Designing a minibinder against a Por secretion system sorting domain

The target is the Por secretion system C-terminal sorting domain-containing protein of Neolewinella agarilytica, possibly just one domain of it.

Target sequence: MVNINFTAEASGEAVLSLTDMMGRTISQRSLQVTEGLQTQTVDLSNTASGAYLLRVNVDGRQMVKRIVRQ

Starting binder, 94 residues: SERAFLEFSLALALVGLFEAGLENIEKAYKEFEEYMKPLASEEDIKELFEAALEVAQEYKEKGELSKIFGEDGVVVPKEVNKLFIKKYRKKKGQ

Co-folded model of the target and the binder:
């Protein structure tokens, strides 16, 4: 499990997706967020070691972070 | 799909530029190239990165770089995705 923090500029539906370095979506989920700092967990238990992109899409605006699984 | 690939490519390039800083473009390009080697030709990799760099530089020149380089990471509004795709396709001659 990996915690990730991001700031939402407004309340709304967020789509949280994890993408491998081949561009393949490993997981995707929707949730409701409120304005302000958000903390979410991402389950990497069934993923290979390596780098991944975590993308959080709120109303068409993406927030992107790179995650490294050991 | 092509759109998903282009959006991923933009996100990856911008994260690299954000982490390296726009003063260290060569480092950002080398990291991008390393990750993209199994996914695209060397020519496509160069064109994808150059398109992403042009987007970031355009936003910097407008004084709006903070709209994509935030404190929490990279932010990619819909208009940034559209601008990137337009610039990349122009490089491909499409």
């Amino acid at each position: 499990m990996v915690n990730i923090n991001f700031t939402a500029e407004a309340s709304g539906e967020a789509v949280l997706s994890l993408t491998d370095m081949m561009g393949r979506t490993i997981s995707q989920r929707s949730l409701q967020v409120t304005e302000g700092l958000q903390t979410q967990t991402v389950d990497l238990s069934n993923t290979a070691s390596g780098a991944y992109l975590l993308r959080v899409n709120v109303d068409g605006r993406q927030m992107v972070k790179r995650i490294v699984r050991q | 799909s092509e759109r998903a690939f282009l959006e991923f490519s933009l996100a990856l390039a911008l994260v690299g530029l954000f982490e390296a800083g726009l003063e260290n473009i060569e480092k950002a390009y080398k990291e991008f190239e390393e990750y993209m080697k199994p996914l695209a030709s060397e020519e496509d990799i160069k064109e994808l990165f150059e398109a992403a760099l042009e987007v970031a530089q355009e936003y910097k020149e407008k004084g709006e770089l903070s709209k994509i380089f935030g404190e929490d990471g990279v932010v990619v509004p819909k208009e940034v995705n559209k601008l990137f795709i337009k610039k990349y396709r122009k490089k491909k001659g499409q």

All structures and binding effects here are predictions rather than measurements, and they may be mistaken.

Note on V75→T with N81→H: predicted binding goes down. These mutations, in the binder's strand and fifth helix, cannot be explained by contacts, because neither the start nor the mutant docks reliably. The start remains the current lead.

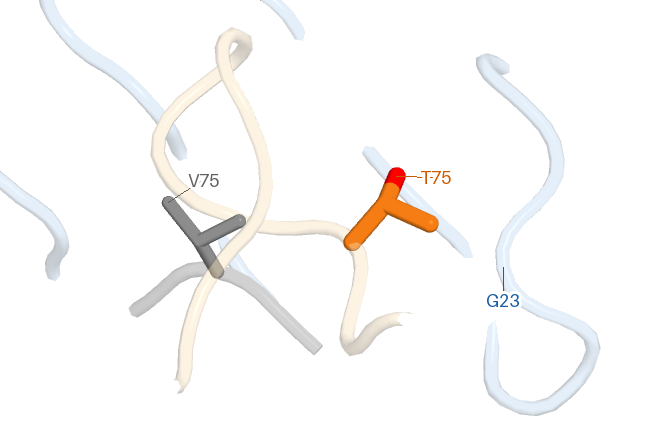
V75→T near target G23, with the old binder overlaid on the new pose; in all close-ups the old side chain is gray, the new one orange and target residues blue. In every panel, a dashed line is a polar contact in that particular model; only those that persist from model to model count as bonds in the text.

Introduced into the current lead, E19→Q with V76→F produces a predicted loss in binding. The first helix loses a charge and the strand gains an aromatic ring, but the docking is too uncertain to interpret. Both are dropped.

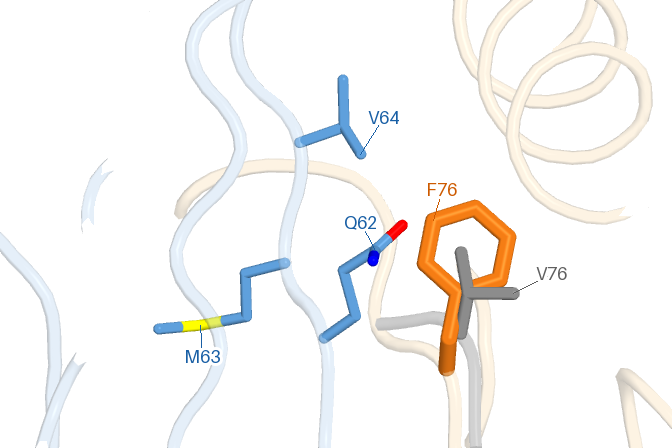
V76→F with target Q62, M63 and V64.

The model suggests that L39→I with K78→R leaves binding about the same. These conservative swaps, in the second and fifth helices, leave the binder's position unresolved and are not kept.

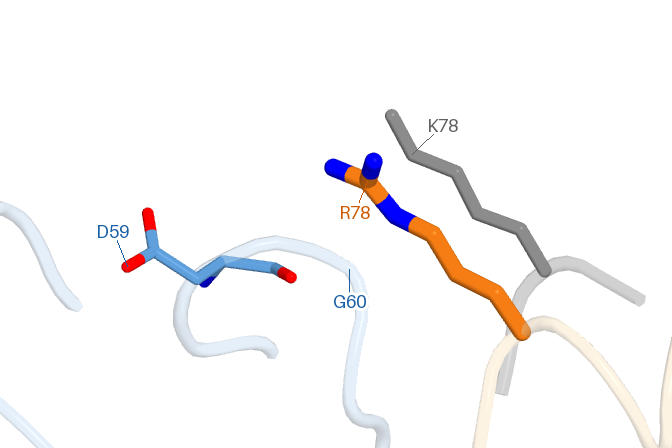
K78→R with target D59 and G60.

Note on A11→L: predicted binding falls. This adds hydrophobic bulk to the first helix, but there is no dependable complex to show why that hurts. A11 stays.

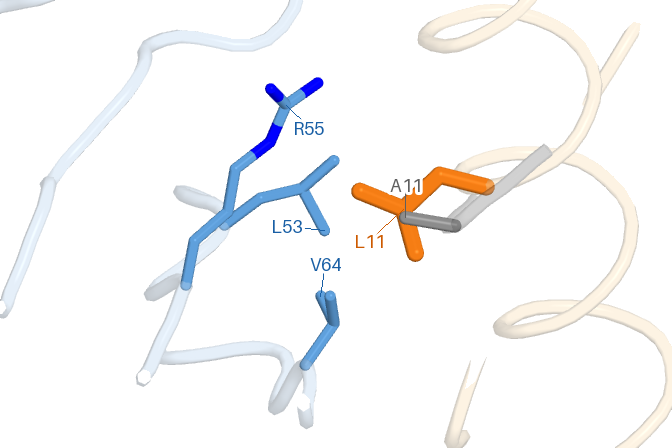
A11→L with target L53, R55 and V64.

In the current lead, V74→T with N81→K produces a computed loss in binding. The strand and fifth helix are changed together, and the placement is still unclear, so neither can be blamed. Both are discarded.

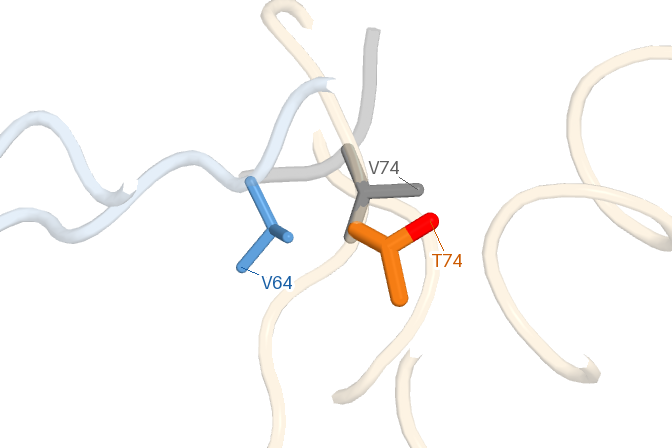
V74→T beside target V64.

The modeled complex suggests that V15→F with P77→G makes little difference to binding. Contacts can be read this time: F15, in the first helix, lies against target L53, V64, K65 and R66, while loop residue G77 grazes target R61. A plausible contact is evidently no guarantee of a gain, and the lead is unchanged.

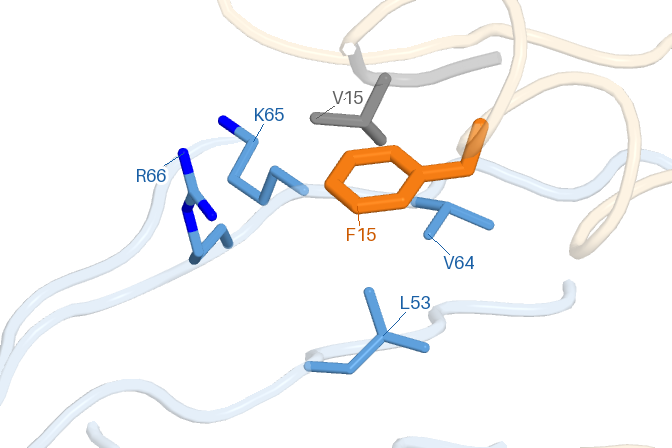
V15→F with target L53, V64, K65 and R66.

Note on Y35→H with D72→W: predicted binding stays put. Where the lead has no settled contacts, H35 in the second helix meets target M21. In the loop, W72 rests against target F6, M63 and K65, hydrogen-bonds to the backbone of target N5, and uses its own backbone to bond to K65. The contacts do not explain the lack of benefit, and the pair is set aside.

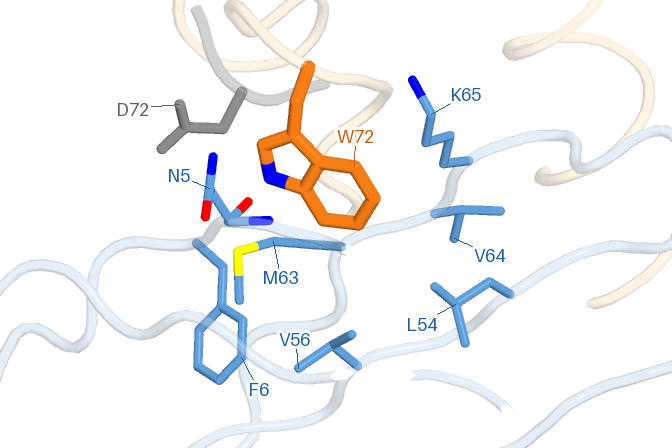
D72→W with target N5, F6, L54, V56, M63, V64 and K65.

Placed in the current lead, L12→V with D72→M produces no net change in predicted binding. A helix side chain shrinks and a loop charge disappears, with the docking uncertain before and after. Neither is retained.

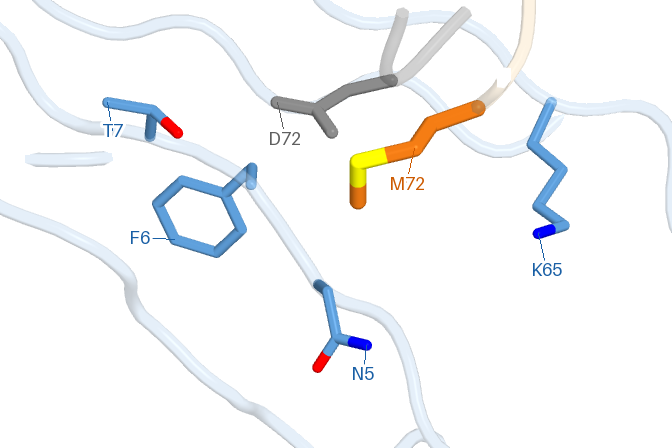
D72→M with target N5, F6, T7 and K65.

The model suggests that E19→V with V74→T loosens binding. Each position has appeared in an earlier losing pair, but neither has been changed alone, and no trustworthy structure offers a reason. The start is still the lead.

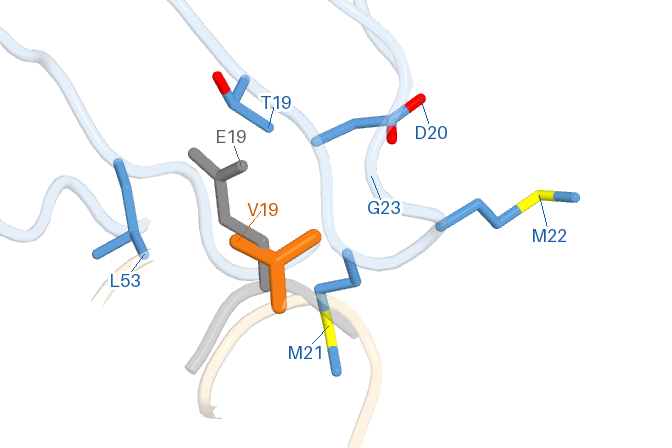
E19→V, with the old binder overlaid on the new pose, near target T19, D20, M21, M22, G23 and L53.

Note on F8→H: predicted binding goes up. The previously unplaced binder now docks, with H8 of its first helix against the target loop of M21, M22 and G23 and hydrogen-bonded to the M21 backbone. Histidine keeps a flat ring while adding polar nitrogens, which may help fix the helix against this loop. The mutant becomes the current lead.

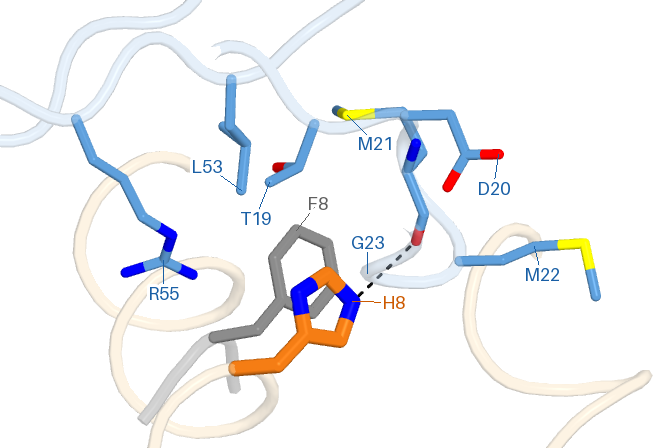
F8→H with target T19, D20, M21, M22, G23, L53 and R55.

Introduced into that lead, A11→D with D72→Y produces a predicted gain in binding. Binder A11 touched target V64; D11 keeps that contact and adds a salt bridge to target R55. This nearby positive charge may be why aspartate suits a position where leucine fared poorly, albeit in the starting background. Binder D72 only brushed target N5 and K65, whereas Y72 lies against target N5, F6 and L37. Either change could be responsible, and both are carried forward.

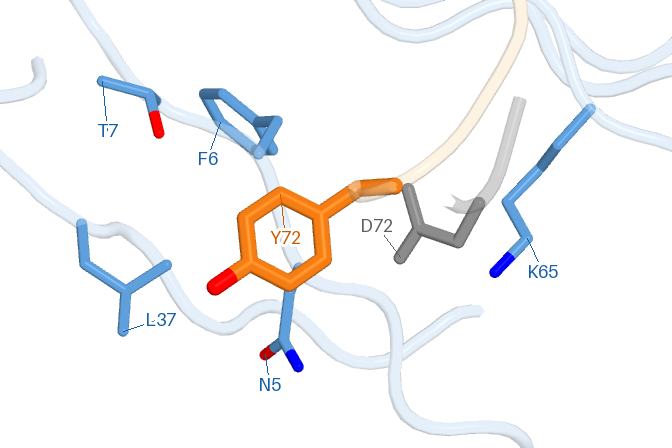
D72→Y with target N5, F6, T7, L37 and K65.

The modeled complex suggests that Y72→D with G73→V tightens binding. Binder position 72 gives up its contacts with target F6 and L37, but the restored aspartate hydrogen-bonds to both the side chain and backbone of target N5 and forms a salt bridge with K65. Binder G73 only skimmed target M63 and V64, while V73 fits against both and reaches I4. Valine may fill a hydrophobic space and stiffen the loop, letting D72 make bonds it lacked before, though the two effects cannot be separated. This is the new lead.

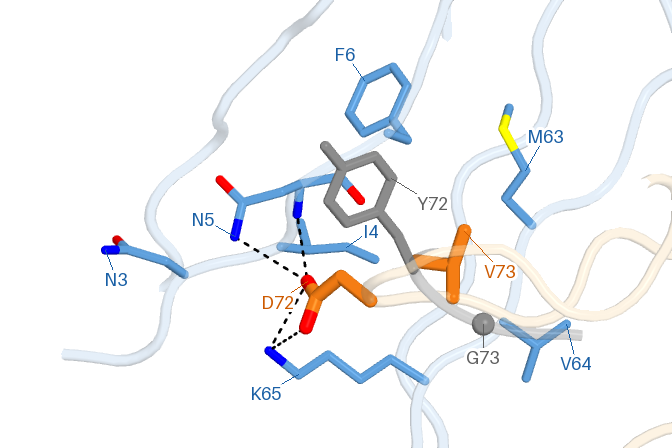
Y72→D and G73→V with target N3, I4, N5, F6, M63, V64 and K65.

Note on H8→F with G70→E: predicted binding rises. Binder F8 gives up histidine's hydrogen bond and its contact with target M22, keeps M21 and G23, and adds T19 and L53. In the binder loop, G70 had no lasting contact, whereas E70 hydrogen-bonds to the backbone of target T7 and pairs with R61. Elsewhere, binder V73 gains target F6 and binder K78 meets target G60. Since histidine earlier beat phenylalanine on its own, the reversal cannot be assumed to help: E70 may supply the gain, or the better ring may depend on how firmly the rest is held. Both mutations enter the lead.

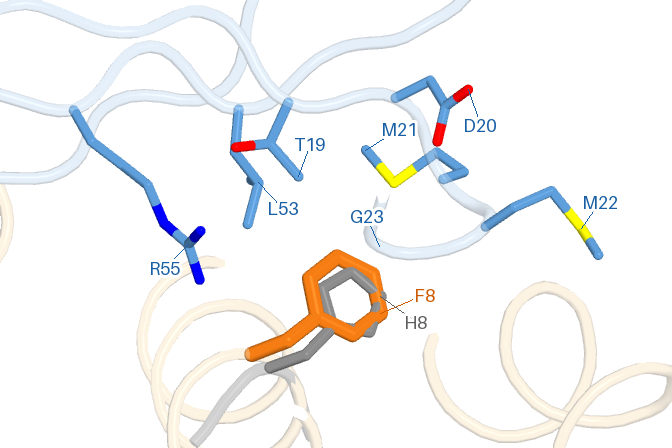
H8→F with target T19, D20, M21, M22, G23, L53 and R55.

In the current lead, E19→M with V74→Y produces a large predicted loss in binding. Binder E19 lay against target R66 and formed a salt bridge with it, while binder V74 paired backbone to backbone with target V64. The mutant no longer docks reliably. Methionine cannot replace the charge, and a bulky tyrosine may disturb the strand pairing, but their shares are unknown. Both are rejected.

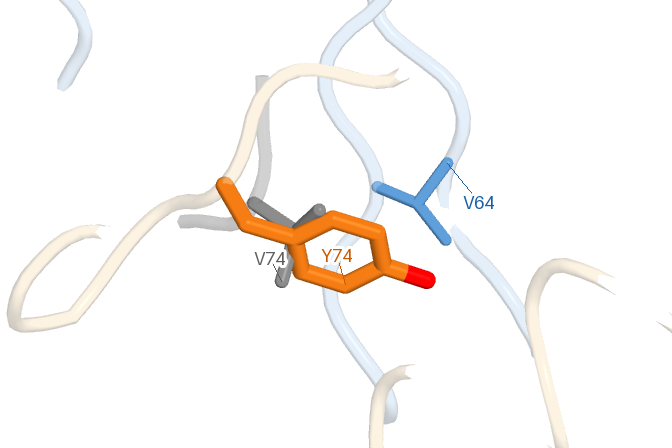
V74→Y beside target V64.

The modeled complex suggests that P38→K does not appreciably change binding. Binder P38, in the second helix, made only a glancing contact with target M22, and lysine makes no persistent one. The position appears peripheral, and the lead keeps proline.

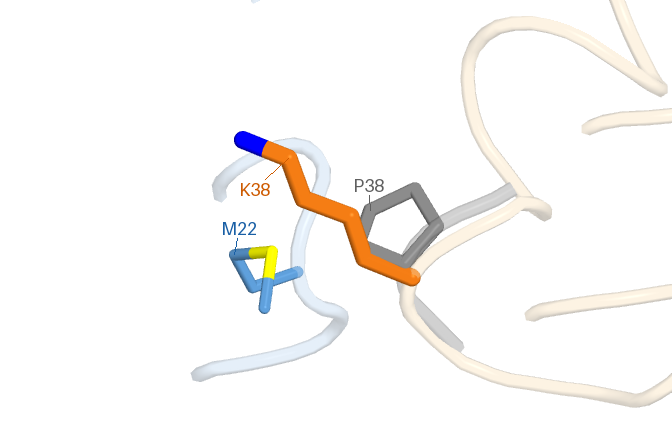
P38→K beside target M22.

Note on L12→N with D72→E: predicted binding drops sharply. Binder L12 nestled against target M21 and L53; asparagine leaves them and hydrogen-bonds to target R66. Binder E72 still touches and hydrogen-bonds to target N5, but loses the bond to its backbone and the salt bridge to K65, suggesting that length matters as well as charge. Binder Y35 gains contact with R66, while binder E19 stops resting against it, E70 loses its bond to target T7 and V73 leaves target F6. The disruption is widespread, and the pair is dropped.

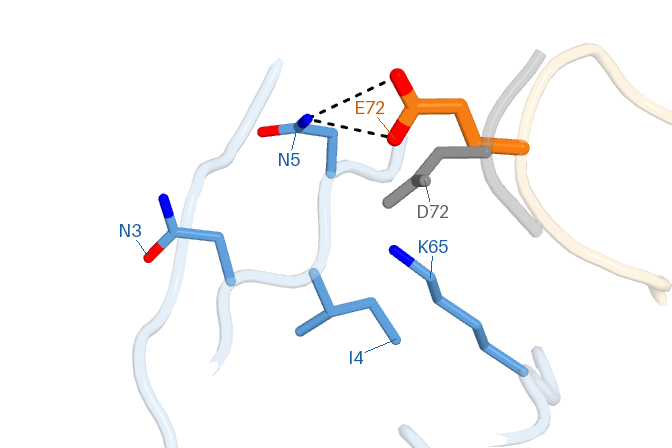
D72→E with target N3, I4, N5 and K65.

Introduced alone into the current lead, L12→E produces a predicted loss in binding. Glutamate still touches target M21 and gains a salt bridge and a backbone hydrogen bond to target R66, but loses L53. Farther off, binder E70, V73 and K78 lose their links to target T7, V64 and G60, respectively. As with asparagine, new polar bonds seem a poor exchange for leucine's hydrophobic fit. L12 stays.

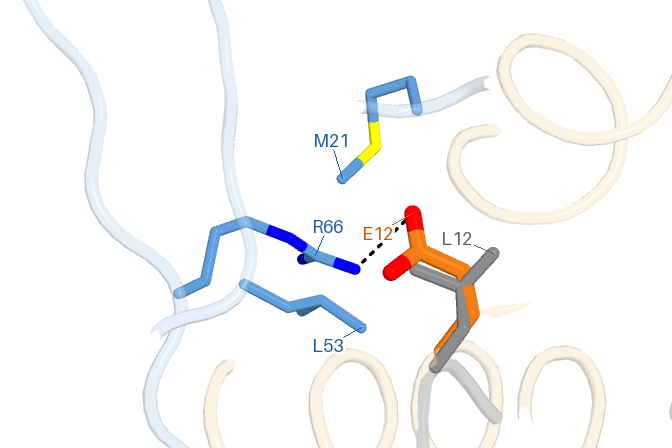
L12→E with target M21, L53 and R66.

The modeled complex suggests that L39→V with E70→Y greatly loosens binding. Binder L39 rested against target M22, which the shorter valine hardly reaches. Y70 holds no stable contact, forfeiting glutamate's bonds to target T7 and R61, and nearby binder D72 loses its hold on target N5. The loop's polar anchors may support one another, although L39→V could also contribute. Neither mutation is kept.

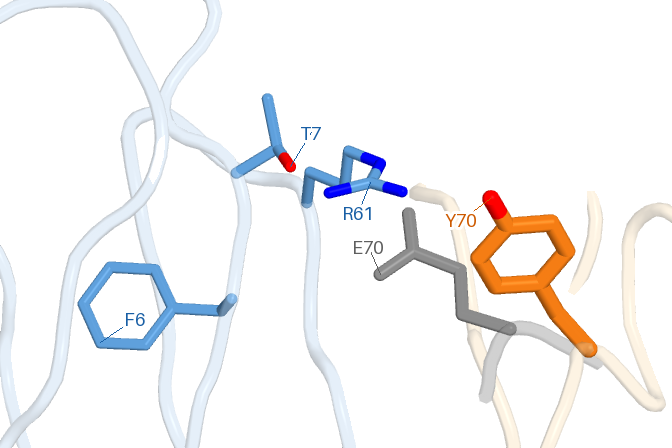
E70→Y with target F6, T7 and R61.

The best design overall is the lead reached with H8→F and G70→E. Because positions 8 and 72 reverted, it differs from the start only by A11→D, G70→E and G73→V, yet its predicted binding is far better and its interface is modeled with confidence.

Final binder: SERAFLEFSLDLALVGLFEAGLENIEKAYKEFEEYMKPLASEEDIKELFEAALEVAQEYKEKGELSKIFEEDVVVVPKEVNKLFIKKYRKKKGQ

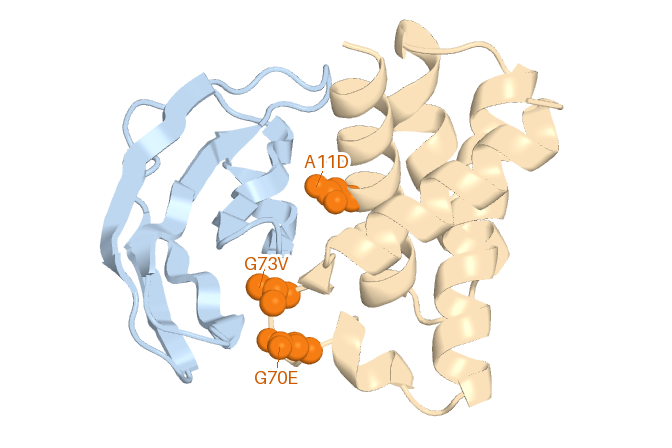
The whole final complex, with the target pale blue, the binder pale orange and side chains that differ from the start shown as orange spheres.

The predictions favor a hydrophobic center bordered by acidic side chains. Binder F8 and L12 cover target M21 and L53, V15 covers target V64, and Y35 and L39 meet target M21 and M22. Position 8 accommodates either phenylalanine or histidine, while position 12 does best with leucine among the residues tried. Around this center, binder D11 pairs with target R55, and binder E19 and E31 with target R66.

In the binder loop, the favored arrangement is glutamate at 70 for target T7 and R61, the shorter aspartate at 72 for target N5 and K65, and valine at 73 for target I4, F6, M63 and V64. The following strand joins the target's sheet through the backbones of binder V74 and V76, which bond to target V64 and Q62.

The predictions argue most directly against a polar residue at binder position 12 and, in the starting background, leucine at 11. With less certainty, since these changes came in pairs, they also discourage removing the charge at 19 or 70, lengthening 72 to glutamate, shortening 39, or replacing the strand's valines with polar or bulky residues.